Nanobody designs against a bacterial rubredoxin-like protein

Rubredoxin-like protein, the target: MTLYPVVLMGISLIQYGEDIMATTGEKPGKGAYYCEKCGQRVDLDDHTDTLPPCPKCAHTKYKKG

Starting nanobody, numbered sequentially rather than by an antibody scheme: QVQLVESGGGLVRPGGSLRLSCAASGSISIFSSMGWYRQAPGKQRELVARIWSFGYTNYADSVKGRFTISRDNAKNAVYLQMNSLKPEDTAVYYCNARDLDYPYEEYWGQGTQVTVSS

The predicted pose of the binder on its target:
Amino acid sequence: MTLYPVVLMGISLIQYGEDIMATTGEKPGKGAYYCEKCGQRVDLDDHTDTLPPCPKCAHTKYKKG
Amino acid sequence: QVQLVESGGGLVRPGGSLRLSCAASGSISIFSSMGWYRQAPGKQRELVARIWSFGYTNYADSVKGRFTISRDNAKNAVYLQMNSLKPEDTAVYYCNARDLDYPYEEYWGQGTQVTVSS
């Protein structure tokens, strides 16, 4: 039974050793994000910013830089 | 060099409306996004709204539902429609643009004052 108050989201991403991924419509936090398809960089200013479709190619998946 | 010129600021009573305009000296198609920031006396500058290529928009929580950002590519301009204005919206509003191909390249206007007061 999972009754413990545990924050696993960040640990789970690190645990797999893969790049942190983000998708259009999410609020993944301040930082640089790179389009998976074309490499276009997008910068978000704070935690309330929603990740747009890639402004160059409209692809919706990014790697966190 | 791209220049951004804001207009439309002024004095308005609470509950009123204003429309800010930001005209670019060249084609806005070179930008990944354009947006509006504001800075009140003694406070840090904050993002108000941003519009991206293909029309996607972001808003600060404090203005969501009251402010609408839009763009007109033919006029090389971006607009901020501000409705239901409150005294806490009083600030200098700055237009910002970020280059598509050179992401560290930002352009700023000189700002336009918005004052909401009874």
């Amino acid at each position: 039974m999972t009754l413990y108050p545990v924050v696993l989201m960040g640990i789970s991403l690190i645990q797999y050793g893969e790049d942190i991924m983000a998708t259009t419509g999410e609020k993944p936090g301040k930082g640089a994000y790179y389009c998976e398809k074309c490499g276009q960089r997008v910068d978000l200013d704070d935690h309330t910013d929603t990740l747009p479709p890639c402004p160059k190619c409209a692809h919706t998946k990014y790697k966190k830089g | 060099q791209v220049q951004l010129v804001e207009s439309g600021g002024g004095l308005v009573r609470p509950g009123g409306s204003l429309r800010l305009s930001c005209a670019a000296s060249g084609s806005i198609s070179i930008f990944s996004s354009m947006g509006w920031y504001r800075q009140a006396p003694g406070k840090q500058r904050e993002l108000v709204a941003r519009i991206w290529s293909f029309g996607y928009t972001n808003y600060a929580d404090s203005v969501k539902g009251r402010f609408t950002i839009s763009r007109d590519n033919a006029k090389n301009a971006v607009y901020l429609q501000m409705n239901s204005l409150k005294p806490e919206d009083t600030a200098v509003y700055y237009c910002n643009a970020r280059d598509l191909d050179y992401p560290y390249e930002e352009y700023w206007g000189q700002g336009t004052q918005v004052t909401v007061s009874s």

All structures, and all judgments of whether binding rose, fell or held, were computed rather than measured.

Benchmarked against the starting nanobody, the first parent sequence, Trp52Met+Tyr56Val ranked far lower for predicted binding. In the binder's CDR2 loop, Trp52 had rested on the target's Val42, Pro52 and Pro55, and Tyr56 on the target's Thr24 and Thr50 to Pro53. The variant had no reliable pose. Proline rings stack well against aromatic side chains, so removing both aromatics probably cost much of that fit.

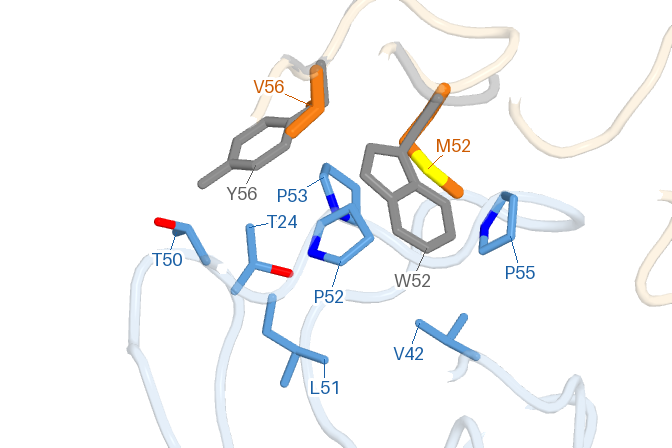
Trp52Met+Tyr56Val overlaid on the parent pose near target Val42, Pro52 and Pro55, with old side chains gray, new ones orange and target residues blue. Only one of the repeated predictions is pictured each time, with dashes for its possible hydrogen bonds; a bond that most other predictions lack is treated as absent in the text.

The predicted affinity of Trp52Tyr+Ser53Ile+Phe54Lys came out behind that of the parent sequence. Besides shrinking Trp52, this design removed Ser53, which had hydrogen-bonded to the backbone of target Pro55, and Phe54, which had lain against target Pro55, Lys56 and Ala58. Its placement was uncertain, though a lysine near the target's Lys56 may have been unfavorable.

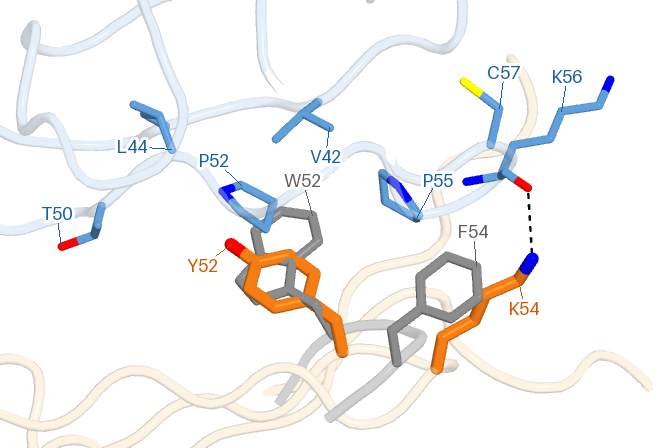
Trp52Tyr and Phe54Lys near target Val42, Pro52, Pro55 and Lys56.

With Tyr56Phe+Leu100His+Asp101Arg, modelled binding appeared greatly diminished. Binder position 56 lost its hydroxyl. In CDR3, Leu100, which had packed against target Gln40, Pro55 and Lys56, became more polar, and Asp101, which had only grazed target Lys56, reversed its charge. Without a dependable pose, the loss could not be assigned to any one mutation.

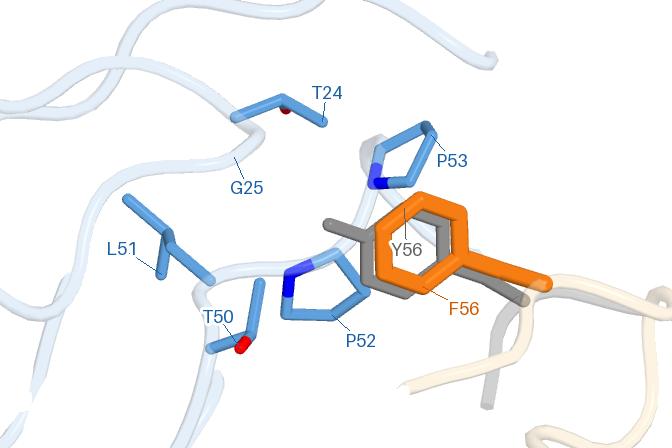
Tyr56Phe beside target Thr24 and Thr50 to Pro53.

Predicted affinity for Arg98Tyr+Leu100Lys+Pro103Phe went down sharply. The binder's Arg98 had formed a salt bridge with target Asp45 and a hydrogen bond to the backbone of target Asp43, while its Pro103 had leaned on target Arg41. No convincing complex emerged. Tyrosine could not supply the lost charge, and Lys100 may have been repelled by the target's Lys56.

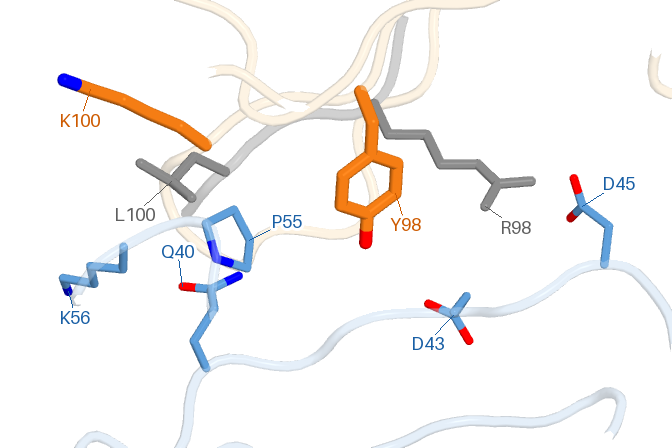
Arg98Tyr and Leu100Lys overlaid on the parent pose near target Gln40, Asp45 and Lys56.

Ser32Ile+Leu100Val ranked below the parent sequence for predicted binding. Ser32, in CDR1, and Leu100 had both touched the target's Pro55. The variant could not be placed with confidence. Isoleucine may have crowded the space that serine occupied, or the shorter valine may have fallen short of the target.

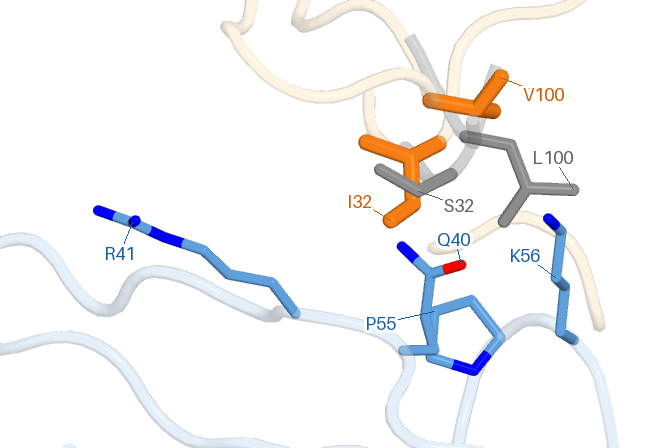
Ser32Ile and Leu100Val near target Gln40, Pro55 and Lys56.

The computed affinity of Leu100Phe came out ahead of the parent's. Like the leucine, Phe100 hydrogen-bonded through its backbone to target Gln40 and packed against target Gln40, Pro55 and Lys56. Since the partners were unchanged, the gain probably came from a broad, flat ring covering the proline and the neighboring side-chain carbons more fully. This design became the parent sequence.

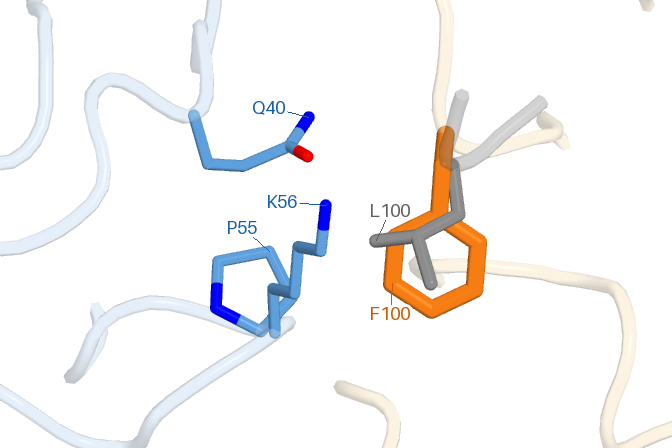
Leu100Phe against target Gln40, Pro55 and Lys56.

In the presence of Ser53Arg+Tyr104Leu, modelled binding appeared enhanced. Arg53 kept the hydrogen bond to the backbone of target Pro55 and also packed on that residue, which serine had not done in the current parent. The binder's Tyr104 had hydrogen-bonded to and lain against target Asp43, whereas Leu104 made no lasting contact. The added packing may have outweighed that loss, but neither mutation was tested alone. Both were carried forward.

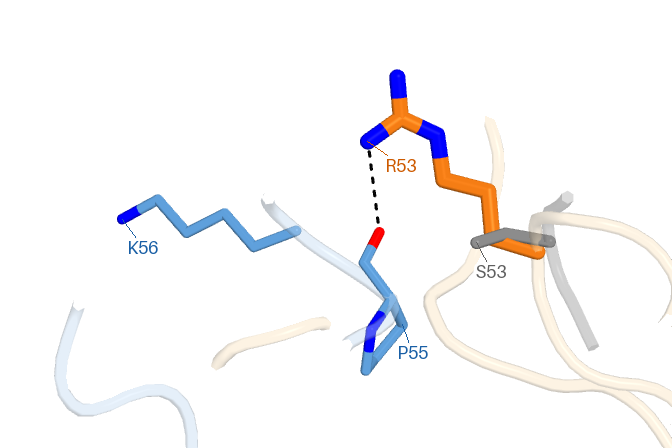
Ser53Arg beside target Pro55 and Lys56.

Predicted affinity for Tyr56His+Arg98Lys+Phe100Pro fell steeply. His56 kept the tyrosine's contacts with target Thr50 to Pro53 and added a hydrogen bond to the Thr50 backbone. Lys98, however, lost the salt bridge to target Asp45, and Pro100 retained only the backbone bond to target Gln40. The binder's Tyr102 also came away from target Asp43. These losses pointed to CDR3 as the likely source of the drop.

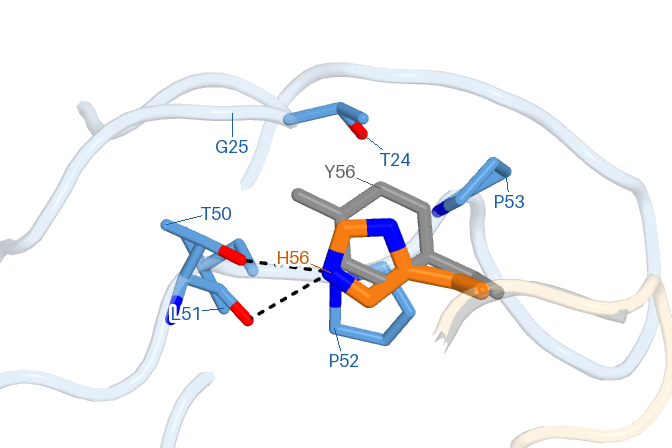
Tyr56His beside target Thr50 to Pro53.

Against the parent sequence, Phe54Gly+Arg98Lys+Pro103Val ranked far lower for computed binding. Glycine left no side chain to meet target Pro55, Lys56 and Ala58, and valine replaced the proline next to target Arg41. No trustworthy pose was found. Arg98Lys had now appeared twice in much weaker predictions, suggesting that a positive charge might not suffice without arginine's reach, although other mutations accompanied it both times.

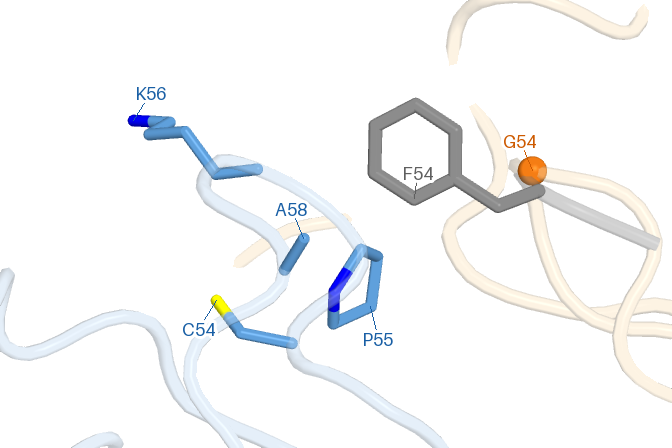
Phe54Gly near target Cys54, Pro55, Lys56 and Ala58.

The predicted affinity of Ser29Asp+Ile30Ser+Tyr56His came out ahead of the parent's. CDR1 positions 29 and 30 had no steady contact with the target before or after. His56 hydrogen-bonded to both the side chain and backbone of target Thr50, and it packed on target Leu51, Pro52 and Pro53, though no longer on Thr50. Elsewhere, the binder's Arg50 gained a salt bridge to target Asp45, and its Phe54 reached target Cys54. A compact, polar ring seemed to suit this site, but indirect help from CDR1 could not be excluded. All three mutations entered the parent sequence.

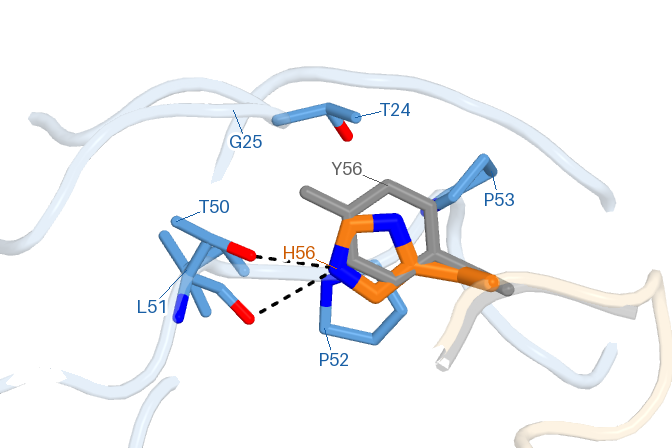
Tyr56His with target Thr24 and Thr50 to Pro53.

With Arg53Leu+Phe54Tyr+His56Tyr, modelled binding appeared diminished. Leu53 still touched target Pro55 but could not hydrogen-bond to its backbone. Tyr54 exchanged packing on target Cys54 for a bond to the target's Lys56 backbone, and Tyr56 bonded to the backbone of target Leu51 instead of Thr50. The binder's Asp61 picked up target Thr48, but its Trp52 slipped off target Pro55. The looser hold on that proline plausibly outweighed the new contacts.

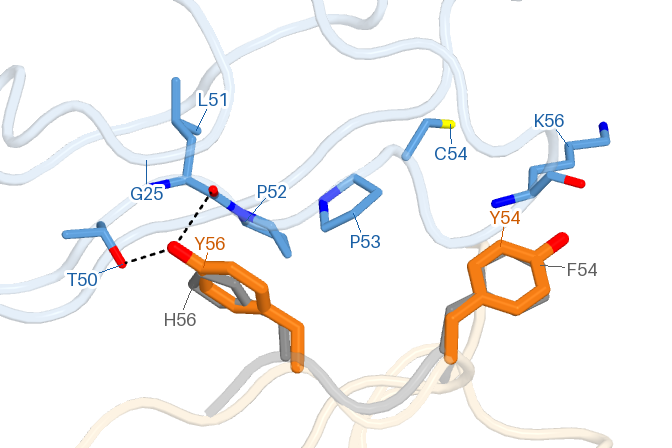
Phe54Tyr and His56Tyr near target Thr50 to Cys54 and Lys56.

Predicted affinity for Ser32Glu+Trp52Phe+Phe100Ile went down. Glu32 still touched target Pro55, and the binder's His56 gained packing on target Thr50. Phe52 reached only target Val42 and Pro52, while Ile100 kept its backbone bond to target Gln40 but packed only on target Lys56. Both smaller side chains had let go of the target's Pro55, again suggesting that it needed broad coverage.

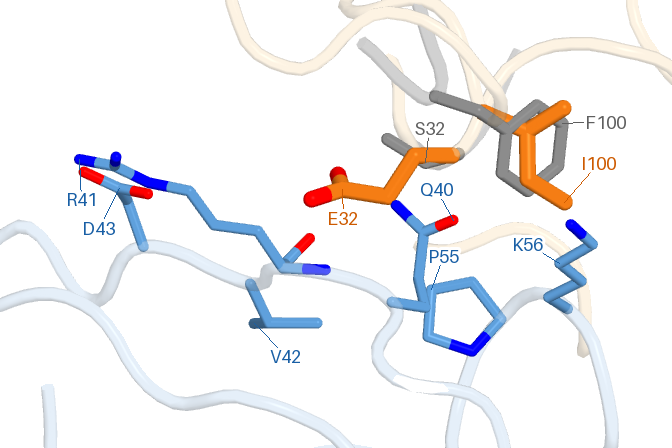
Ser32Glu and Phe100Ile near target Gln40, Pro55 and Lys56.

Benchmarked against the parent sequence, Arg50Gln+Phe54Asp ranked far lower for predicted binding. Neutral glutamine could not preserve Arg50's salt bridge to target Asp45, and aspartate put a charge where Phe54 had covered the largely nonpolar Cys54, Pro55 and Ala58 of the target. Either could have been costly, and the variant settled into no reliable pose.

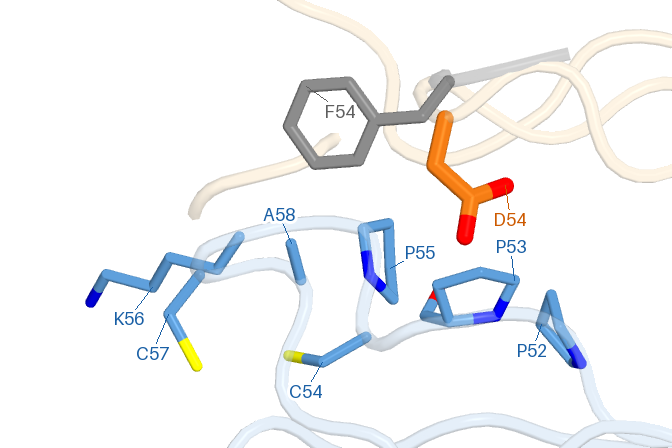
Arg50Gln+Phe54Asp overlaid on the parent pose, showing Phe54Asp near target Cys54, Pro55 and Ala58.

The computed affinity of Thr57Asn+Asn58Phe+Pro103Arg came out far behind the parent's. Thr57 had only brushed target Thr50, but Asn58 had hydrogen-bonded to its backbone and side chain and rested on target Asp49. Phenylalanine's ring could not make those bonds, and Arg103 may have faced repulsion from target Arg41. The pose was too uncertain to confirm either explanation.

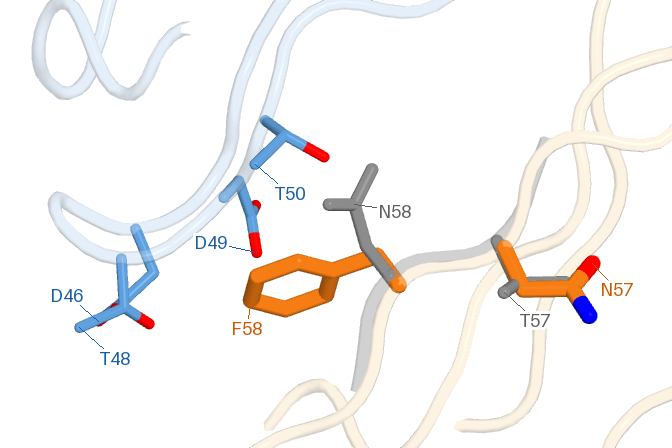
Thr57Asn and Asn58Phe overlaid on the parent pose near target Asp49 and Thr50.

In the presence of Pro103Phe alone, modelled binding appeared reduced. Unlike the proline, Phe103 made no stable contact with target Arg41, and the neighboring binder residue Tyr102 lost its packing on target Asp43. Proline restricts the backbone, so it probably helped hold CDR3 in a shape that supported both contacts.

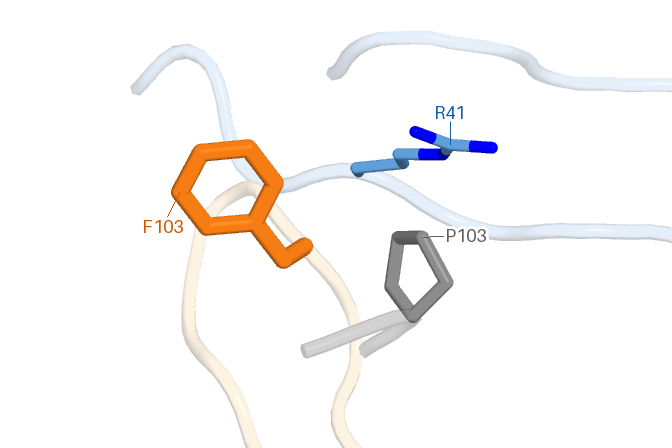
Pro103Phe beside target Arg41.

Predicted affinity for Trp52Leu+Phe100Leu dropped greatly. The two rings had both lain against target Pro55, with Trp52 also covering target Val42 and Pro52, and the variant had no credible pose without them. Leucine had been tolerated at position 100 in the starting nanobody, so the loss of tryptophan probably contributed substantially.

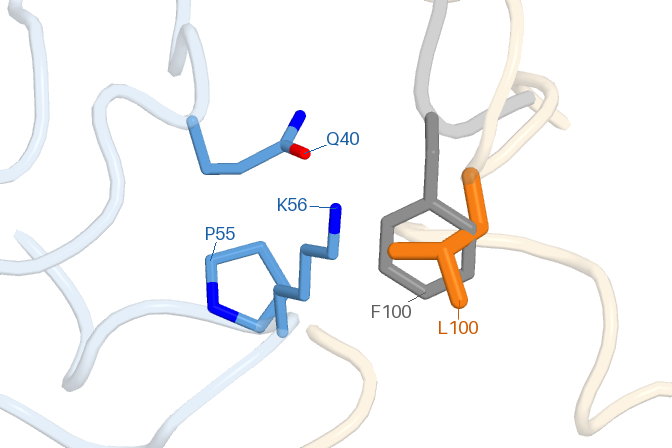
Trp52Leu+Phe100Leu overlaid on the parent pose, showing Phe100Leu near target Gln40, Pro55 and Lys56.

Trp52Tyr+Phe54Leu+His56Tyr ranked below the parent sequence for computed binding. Tyr52 touched only target Pro52, Leu54 lost target Cys54, and Tyr56 reached target Thr24 but gave up the bond to the target's Thr50 backbone. The binder's Asn58 lost its bond to that backbone too, Arg50 its salt bridge, and Arg53 its packing on target Pro55. New contacts from binder Tyr37 to target Asp45 and from binder Asn58 to target Asp49 apparently did not compensate.

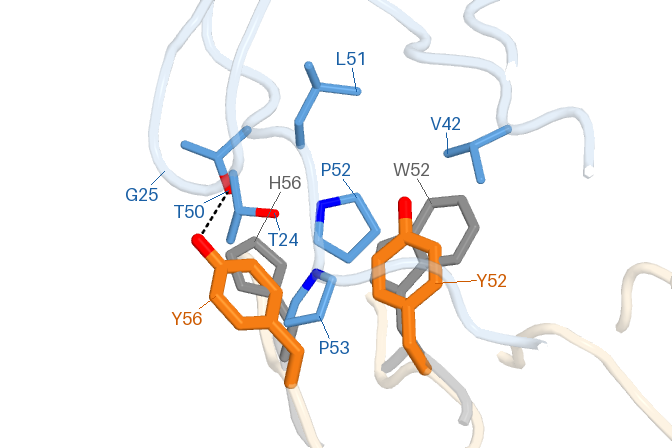
Trp52Tyr and His56Tyr near target Val42 and Thr50 to Pro53.

The predicted affinity of Ser32Thr came out about even with the parent's. Thr32 touched target Pro55 as serine had, while the binder's Phe100 lost its contact with that proline. The extra methyl group may simply have taken over some of the packing. The mutation was not kept.

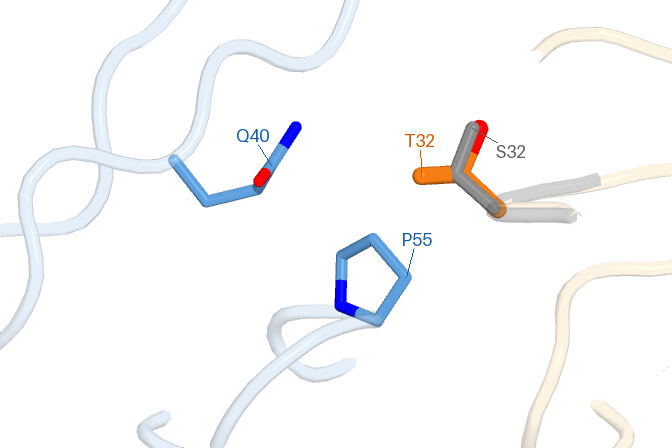
Ser32Thr near target Gln40 and Pro55.

The best design overall carried Ser29Asp+Ile30Ser+Ser53Arg+Tyr56His+Leu100Phe+Tyr104Leu. It had a confidently modelled interface and ranked far above the starting nanobody for predicted binding.

Its sequence: QVQLVESGGGLVRPGGSLRLSCAASGSIDSFSSMGWYRQAPGKQRELVARIWRFGHTNYADSVKGRFTISRDNAKNAVYLQMNSLKPEDTAVYYCNARDFDYPLEEYWGQGTQVTVSS

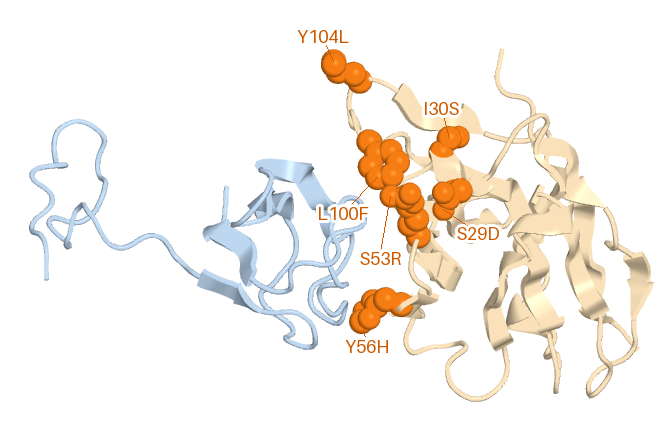
The final complex, with the target pale blue, the binder pale orange and side chains differing from the start as orange spheres.

Overall, the predictions favored enclosing the target's Pro55 with the binder's Trp52, Phe54 and Phe100, supported by a small serine or threonine at position 32. Arg53 added packing and a hydrogen bond to that proline's backbone. Leu100Phe was the only gain isolated to a single mutation. Every design that replaced Trp52 or Phe54 ranked lower, even with another aromatic, although each carried additional mutations.

Around this core, the predictions favored hydrogen-bonding side chains at binder positions 56 and 58, with histidine and asparagine holding target Thr50 and the histidine ring lying along target Leu51 to Pro53. The target's Asp45 was best served by the binder's Arg50 and Arg98, with framework Leu47 packed alongside. In CDR3, Pro103 met target Arg41 and seemed to keep Tyr102 against target Asp43. Binder positions 29, 30 and 104 needed no direct contact.

The changes to avoid, on these predictions, were shrinking or charging the aromatic side chains around target Pro55, replacing either arginine facing target Asp45, removing the hydrogen-bonding groups facing target Thr50, and substituting the binder's Pro103.